# Nanobody substitutions against EthD

The target is the ethyl tert-butyl ether degradation protein EthD from Pseudomonadota.

Target sequence: MLKQIVLLKRRPGMTMEEFKDYYENVHSKLGEKYMPLARRYFRRYVCPEPNPITRQVEELDFDVVMEIWWDSREDFESTMESIGSGEIHRLFVEDEKKIFDRHSNRVFTVEEKESVMDRSWEGC

Starting nanobody, numbered sequentially: QVQLVESGGGLVQPGGSLRLSCAASGFTFSSAVMNWYRQVPGQGLEWVTSIIYNGYALYADSVKGRFTVSRDNPKSTVSLQMNSLKPEDTGVYYCMALDLSPDITPHWGQGTQVTVSS

Co-folded model of the target and the binder:
């Protein structure tokens, strides 16, 4: 499983409510339509917590951790190629400009290491 | 047949107002994202505003506070109230529907000319 992560910031002057409403009702539909090889497609809206050192809730550089799961790198790369050109690309770019601060976007994949947690310890 | 027909363009003095209208047919209007774009002389096509199914609107920074978009879903119309018009608002204004069902397809009107000049 290849997991792609995109950190996204809303366009300056938008509220989170405005941003969620457009993203969930409009922009996410482009992804659903044009990424048929995606196994999972998430928009994880950030809920800021107090900084553990300053104890302040600070404005973050992103509002969404967007995540797409691919069965393989081939599926990921073929999808990026198919949406990266022509009319589909123009449709995505034009819609992104309406809601994102696009210079703030950060795109990466992750190497995942998972611990096995011993929940059988019930000794509270 | 999908049709978008813009109206209400014209010549106006700086600081004046115009109201554009777009009549739509041939697709599911109530689920479409309705948009206004403009072609400004010497520049590419510029996004002006969008309005979604529930009436929530987004504006380009250059028009925010001066322009107001609205939609009437029963009548399949979208309107653009343009106040405090400036010479840089001159251009051809296009209505565009982003139809979300069953295909995601942009549909364009023919445009209406807005000229802001003394």
């Amino acid at each position: 499983m290849l997991k792609q992560i995109v950190l996204l910031k809303r366009r300056p002057g938008m509220t989170m409510e405005e941003f969620k409403d457009y993203y969930e009702n409009v922009h996410s539909k482009l992804g659903e339509k044009y990424m048929p090889l995606a196994r999972r497609y998430f928009r994880r809206y950030v809920c800021p917590e107090p900084n553990p050192i300053t104890r302040q809730v600070e404005e973050l550089d992103f509002d969404v951790v967007m995540e797409i799961w691919w069965d393989s790198r081939e599926d990921f790369e073929s999808t990026m190629e198919s949406i990266g050109s022509g009319e589909i690309h123009r449709l995505f770019v034009e819609d992104e400009k309406k809601i994102f601060d696009r210079h703030s976007n950060r795109v990466f994949t992750v190497e995942e290491k998972e611990s096995v947690m011993d929940r059988s310890w019930e000794g509270c | 047949q999908v049709q978008l027909v813009e109206s209400g363009g014209g010549l106006v003095q700086p600081g004046g107002s115009l109201r554009l209208s777009c009549a739509a047919s041939g697709f599911t209007f109530s689920s479409a994202v309705m948009n206004w774009y403009r072609q400004v002389p010497g520049q590419g096509l510029e996004w002006v505003t969008s309005i979604i199914y529930n009436g929530y609107a987004l504006y380009a920074d250059s028009v925010k506070g001066r322009f107001t978009v609205s939609r009437d879903n029963p009548k399949s119309t979208v309107s653009l109230q343009m106040n405090s018009l400036k010479p840089e608002d001159t251009g051809v204004y296009y209505c565009m529907a982003l139809d979300l069902s069953p295909d995601i397809t942009p549909h364009w009107g023919q445009g209406t000319q807005v000229t802001v000049s003394s």

All structures and effects on binding are computational predictions, not measurements.

## p.Asn35Lys

Asn35 in the nanobody's CDR1 hydrogen-bonds to target Lys98. The lysine variant ranks far worse than the parent sequence and is discarded. It cannot be placed confidently on the target, probably because a second positive charge replaces the hydrogen-bond partner of Lys98.

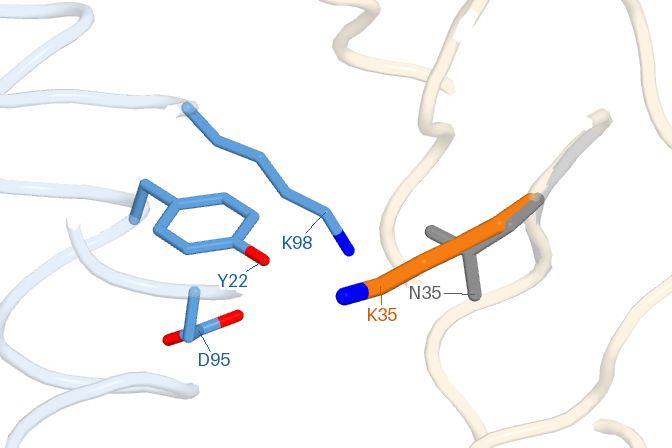
p.Asn35Lys overlaid on the parent pose near target Tyr22, Asp95 and Lys98, with the old side chain gray, the new one orange and target residues blue. These views use one predicted model apiece and draw its polar contacts as dashes; only those that persist from model to model count as bonds in the text.

## p.Ile104Tyr

In CDR3, Ile104 rests against target Lys29, Leu30, Lys33 and Tyr34, with a backbone hydrogen bond to Tyr34. Tyrosine ranks worse, so isoleucine stays. The ring reaches the same residues and hydrogen-bonds to the Lys29 backbone, but binder Asp103 trades its Lys33 salt bridge for a backbone bond to Tyr34. The added bulk may displace the loop.

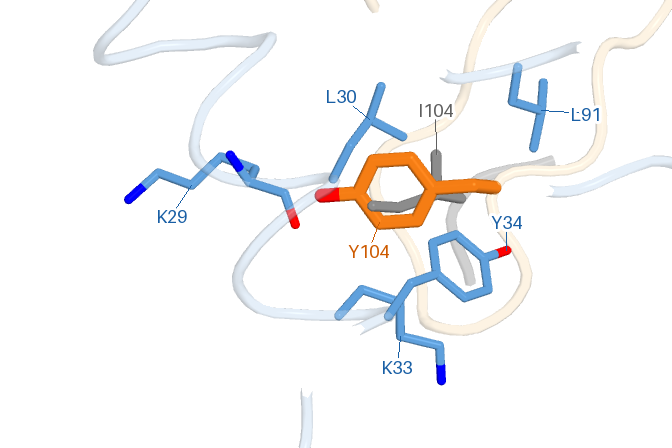
p.Ile104Tyr with target Lys29, Leu30, Lys33 and Tyr34.

## p.Ser50Trp

Ser50 in CDR2 only grazes target Lys98. With tryptophan here, the design ranks far worse and is dropped. No reliable binding arrangement emerges, suggesting too little room for an indole ring.

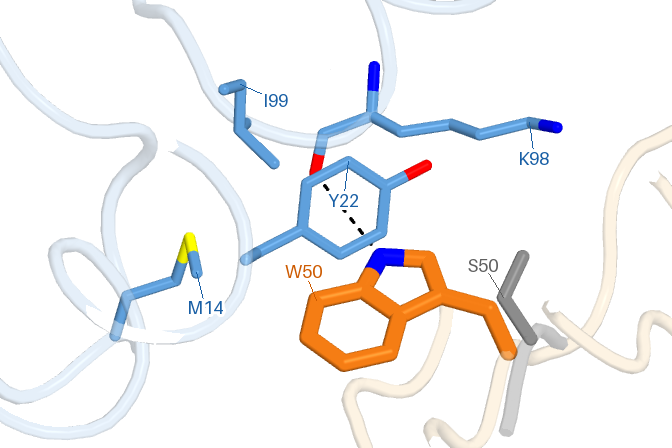
p.Ser50Trp with target Met14, Tyr22, Lys98 and Ile99.

## p.Ile52Phe

Ile52, also in CDR2, lies against target Tyr22. Phenylalanine ranks worse than the parent sequence and is not kept. The Tyr22 contact persists, while binder Ile104 gains contact with Val26 and moves its backbone bond from Tyr34 to Lys33. The larger ring may alter how the nanobody sits, though the contacts give no clear cause.

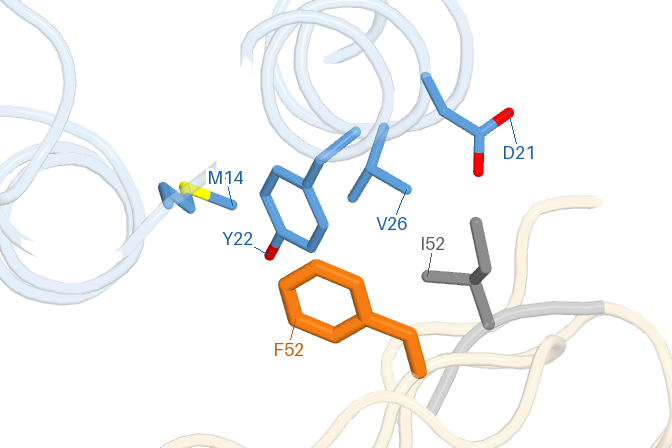
p.Ile52Phe with target Met14, Asp21, Tyr22 and Val26.

## p.Leu100Asn

CDR3 residue Leu100 makes only marginal contact with target Asn25 and Val26. The asparagine variant ranks far worse, and leucine is retained. The modelled complex becomes uncertain. Such light contacts hardly explain this, but the hydrophobic side chain may support the loop's shape.

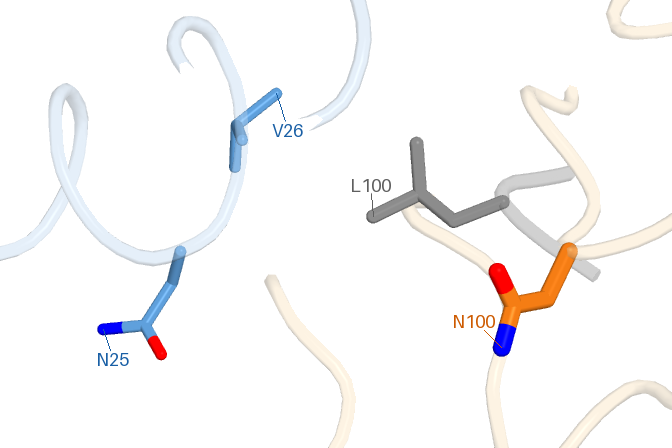
p.Leu100Asn with target Asn25 and Val26.

## p.Pro106Glu

Pro106 in CDR3 has no consistent contact with the target. Glutamate ranks better, and this variant becomes the parent sequence. Glu106 forms a salt bridge with target Arg90 and leans against Leu91. These gains appear to outweigh the nearby negative charge of target Glu87 and the loss of the backbone bond from binder Ile104 to Tyr34.

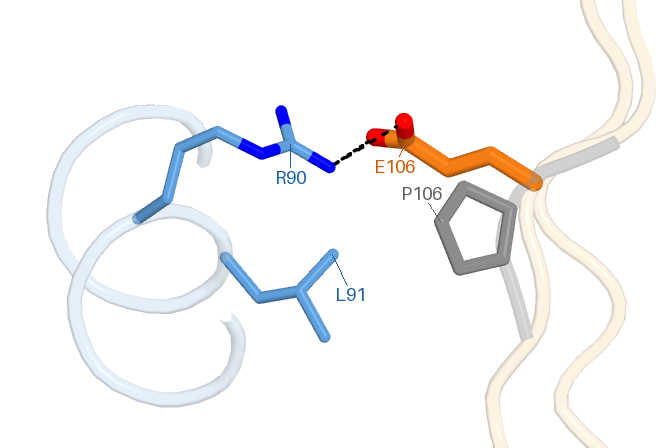
p.Pro106Glu with target Arg90 and Leu91.

## p.Tyr53Asp

Tyr53 in CDR2 sits against target Asn25. Substituting aspartate leaves the ranking essentially unchanged, and the parent sequence stands. Asp53 makes no lasting contact, so the ring's contact with Asn25 probably contributes little.

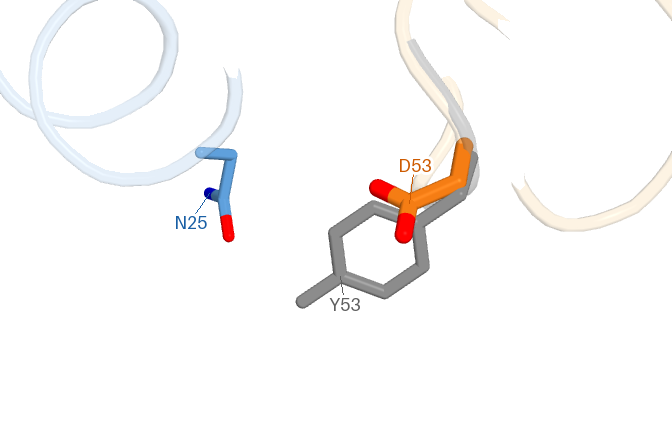
p.Tyr53Asp with target Asn25.

## p.Glu106Phe

The recently introduced Glu106 pairs with target Arg90, touches Leu91 and lies near Glu87. Phenylalanine ranks worse, so glutamate remains. The ring merely brushes Glu87 and preserves neither favorable contact, supporting the inference that this site rewards charge pairing over hydrophobic bulk.

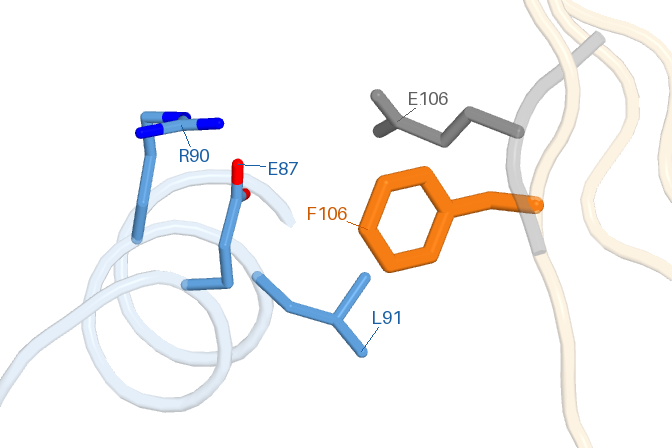
p.Glu106Phe with target Glu87, Arg90 and Leu91.

## p.Leu58Ile

Leu58 in CDR2 nestles against target Met14 and Tyr22. The isoleucine variant ranks better and is carried forward. Both contacts remain, and binder Lys64 gains a salt bridge with target Glu18, while binder Ile52 and Tyr53 lose touch with Tyr22 and Asn25, respectively. Branching closer to the backbone may seat the nanobody more favorably while keeping the site nonpolar.

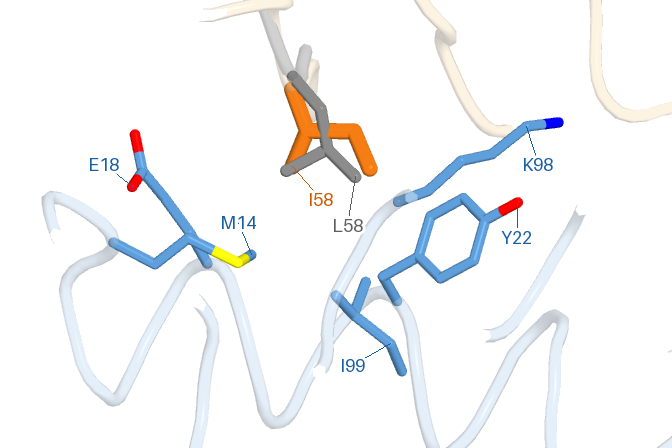
p.Leu58Ile with target Met14, Glu18, Tyr22, Lys98 and Ile99.

## p.Asp103Trp

Asp103 in CDR3 forms a salt bridge with target Lys33. Its replacement by tryptophan ranks far worse and is set aside. The indole finds no stable partner on the target, so the likely cost is a charge pair lost with nothing in return.

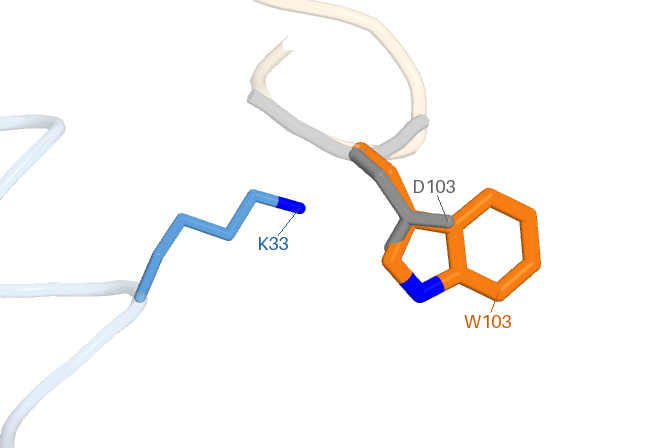
p.Asp103Trp with target Lys33.

## p.Leu100His

In the current parent sequence, Leu100 lies against target Lys29. Histidine ranks far worse, leaving leucine in place. His100 only skims Lys29 and Lys33. Together with the asparagine result, this suggests that the position needs a nonpolar side chain, whether for target contact or loop structure.

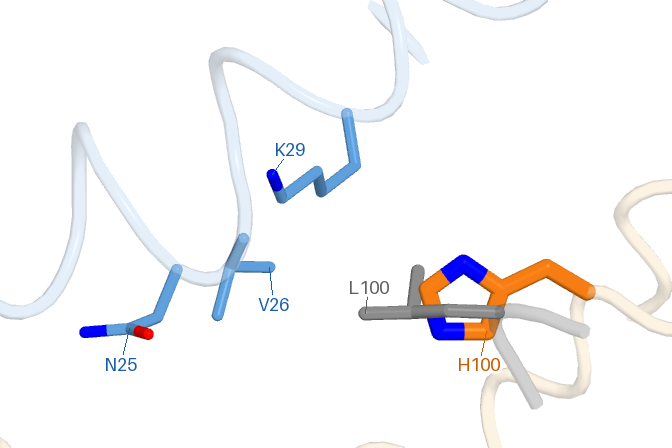
p.Leu100His with target Asn25, Val26 and Lys29.

## p.Ile58His

Binder Ile58 contacts target Met14 and Tyr22. The histidine variant ranks far worse and is not adopted. His58 keeps both contacts, touches target Lys98 and hydrogen-bonds to its backbone; binder Tyr53 regains Asn25, while Leu100 loses Lys29. Despite the added contacts, a polar ring seems poorly suited to this largely hydrophobic site.

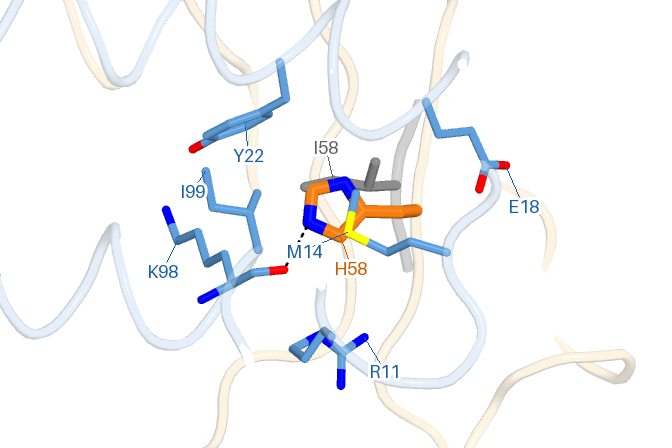
p.Ile58His with target Met14, Tyr22, Lys98 and Ile99.

## p.Tyr56Leu

Here Tyr56 in CDR2 rests on target Glu17 and Asp21. Leucine ranks better, giving a new parent sequence. Leu56 contacts Glu18, Asp21 and Tyr22. Binder Ile52 regains Tyr22 and Asn54 hydrogen-bonds to Asp21, although the salt bridge from binder Lys64 to Glu18 disappears. The smaller side chain plausibly lets CDR2 settle closer to this helix.

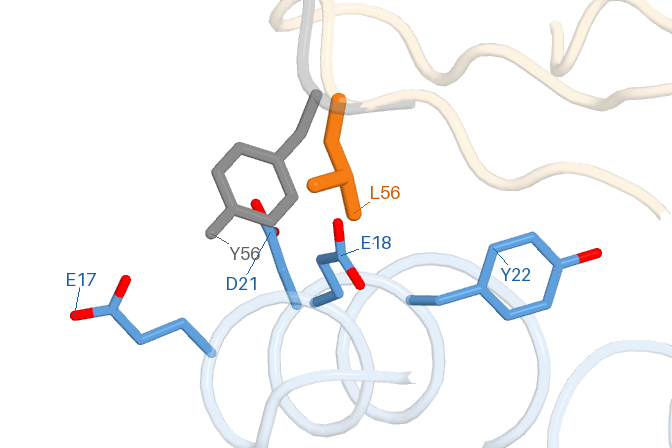
p.Tyr56Leu with target Glu17, Glu18, Asp21 and Tyr22.

## p.Ile58Asn

Ile58 now lies against target Tyr22 and Lys98. With asparagine, the design ranks far worse, and isoleucine is kept. Asn58 hydrogen-bonds to target Arg11 and the Lys98 backbone, but the nanobody shifts, breaking the contacts of its Ile52 with Asn25, Asn54 with Asp21 and Leu56 with Tyr22. As with histidine, hydrogen bonds appear unable to replace an aliphatic fit.

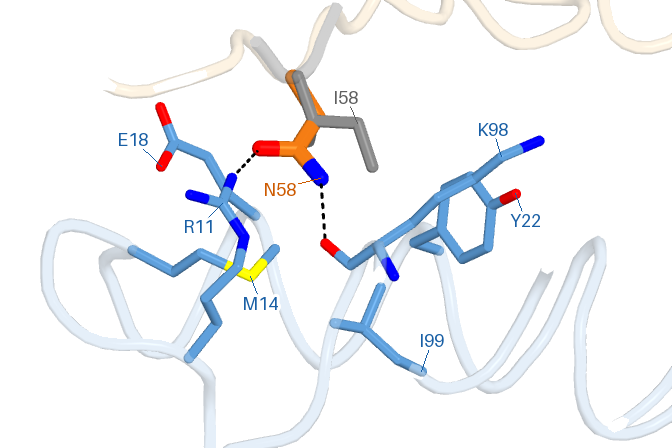
p.Ile58Asn with target Arg11, Met14, Tyr22 and Lys98.

## p.Ser50Val

Binder Ser50 is at the edge of contact with target Tyr22 and Lys98. Valine ranks about level with the parent sequence and is not taken forward. Val50 meets Tyr22 and binder Ile58 regains Met14, but binder Tyr37 loses its hydrogen bond to Lys98 and Ile52 loses Asp21. A small side chain seems to fit where tryptophan does not, with gains and losses perhaps cancelling.

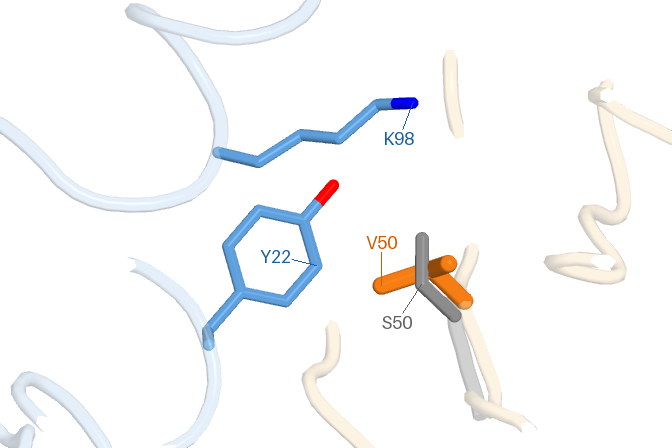
p.Ser50Val with target Tyr22 and Lys98.

## p.Asn54Gln

Asn54 in CDR2 hydrogen-bonds to target Asp21. Glutamine makes no appreciable difference to the ranking, so asparagine stays. The longer amide gives up that bond and only grazes Asn25, while binder Ile52 loses Asp21 and Tyr22. These contacts appear dispensable in this setting.

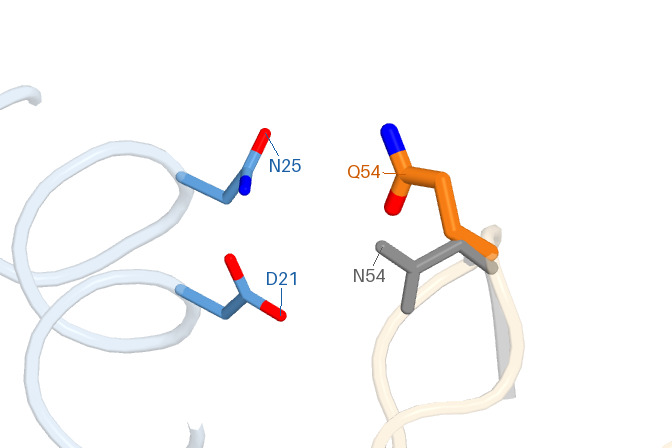
p.Asn54Gln with target Asp21 and Asn25.

## Final design

The best design combines p.Pro106Glu, p.Leu58Ile and p.Tyr56Leu. It ranks far better than the starting nanobody, and its interface is predicted with confidence.

Final sequence: QVQLVESGGGLVQPGGSLRLSCAASGFTFSSAVMNWYRQVPGQGLEWVTSIIYNGLAIYADSVKGRFTVSRDNPKSTVSLQMNSLKPEDTGVYYCMALDLSPDITEHWGQGTQVTVSS

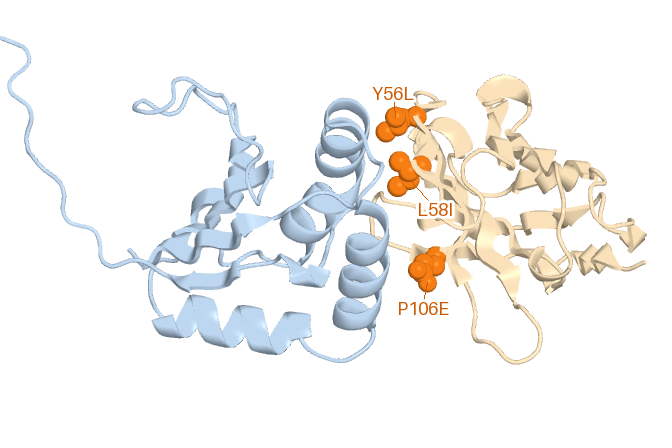
The final complex, with the target pale blue, the nanobody pale orange and the substituted side chains as orange spheres.

## What the predictions favor

The predictions favor moderately sized aliphatic side chains against the target's helices. Binder Ile52, Leu56 and Ile58 gather around target Tyr22, and binder Ile104 lies against Leu30, Lys33 and Tyr34. Aromatic rings rank worse at binder positions 52, 56 and 104. Leucine is preferred at position 100 despite its sparse contacts.

The target's basic residues call for acidic or neutral polar partners. Binder Asp103 pairs with Lys33, Glu106 with Arg90, and Asn35 and Tyr37 hydrogen-bond to Lys98. Framework Asp61 also pairs with target Arg11, although neither it nor Tyr37 is tested by substitution.

The changes to avoid are a positive charge at binder position 35, a bulky ring at 50, polar side chains at 58 or 100, and aromatic replacements for the acids at 103 and 106. Positions 53 and 54 tolerate the substitutions tried, as position 50 tolerates valine, but none of these improves predicted binding.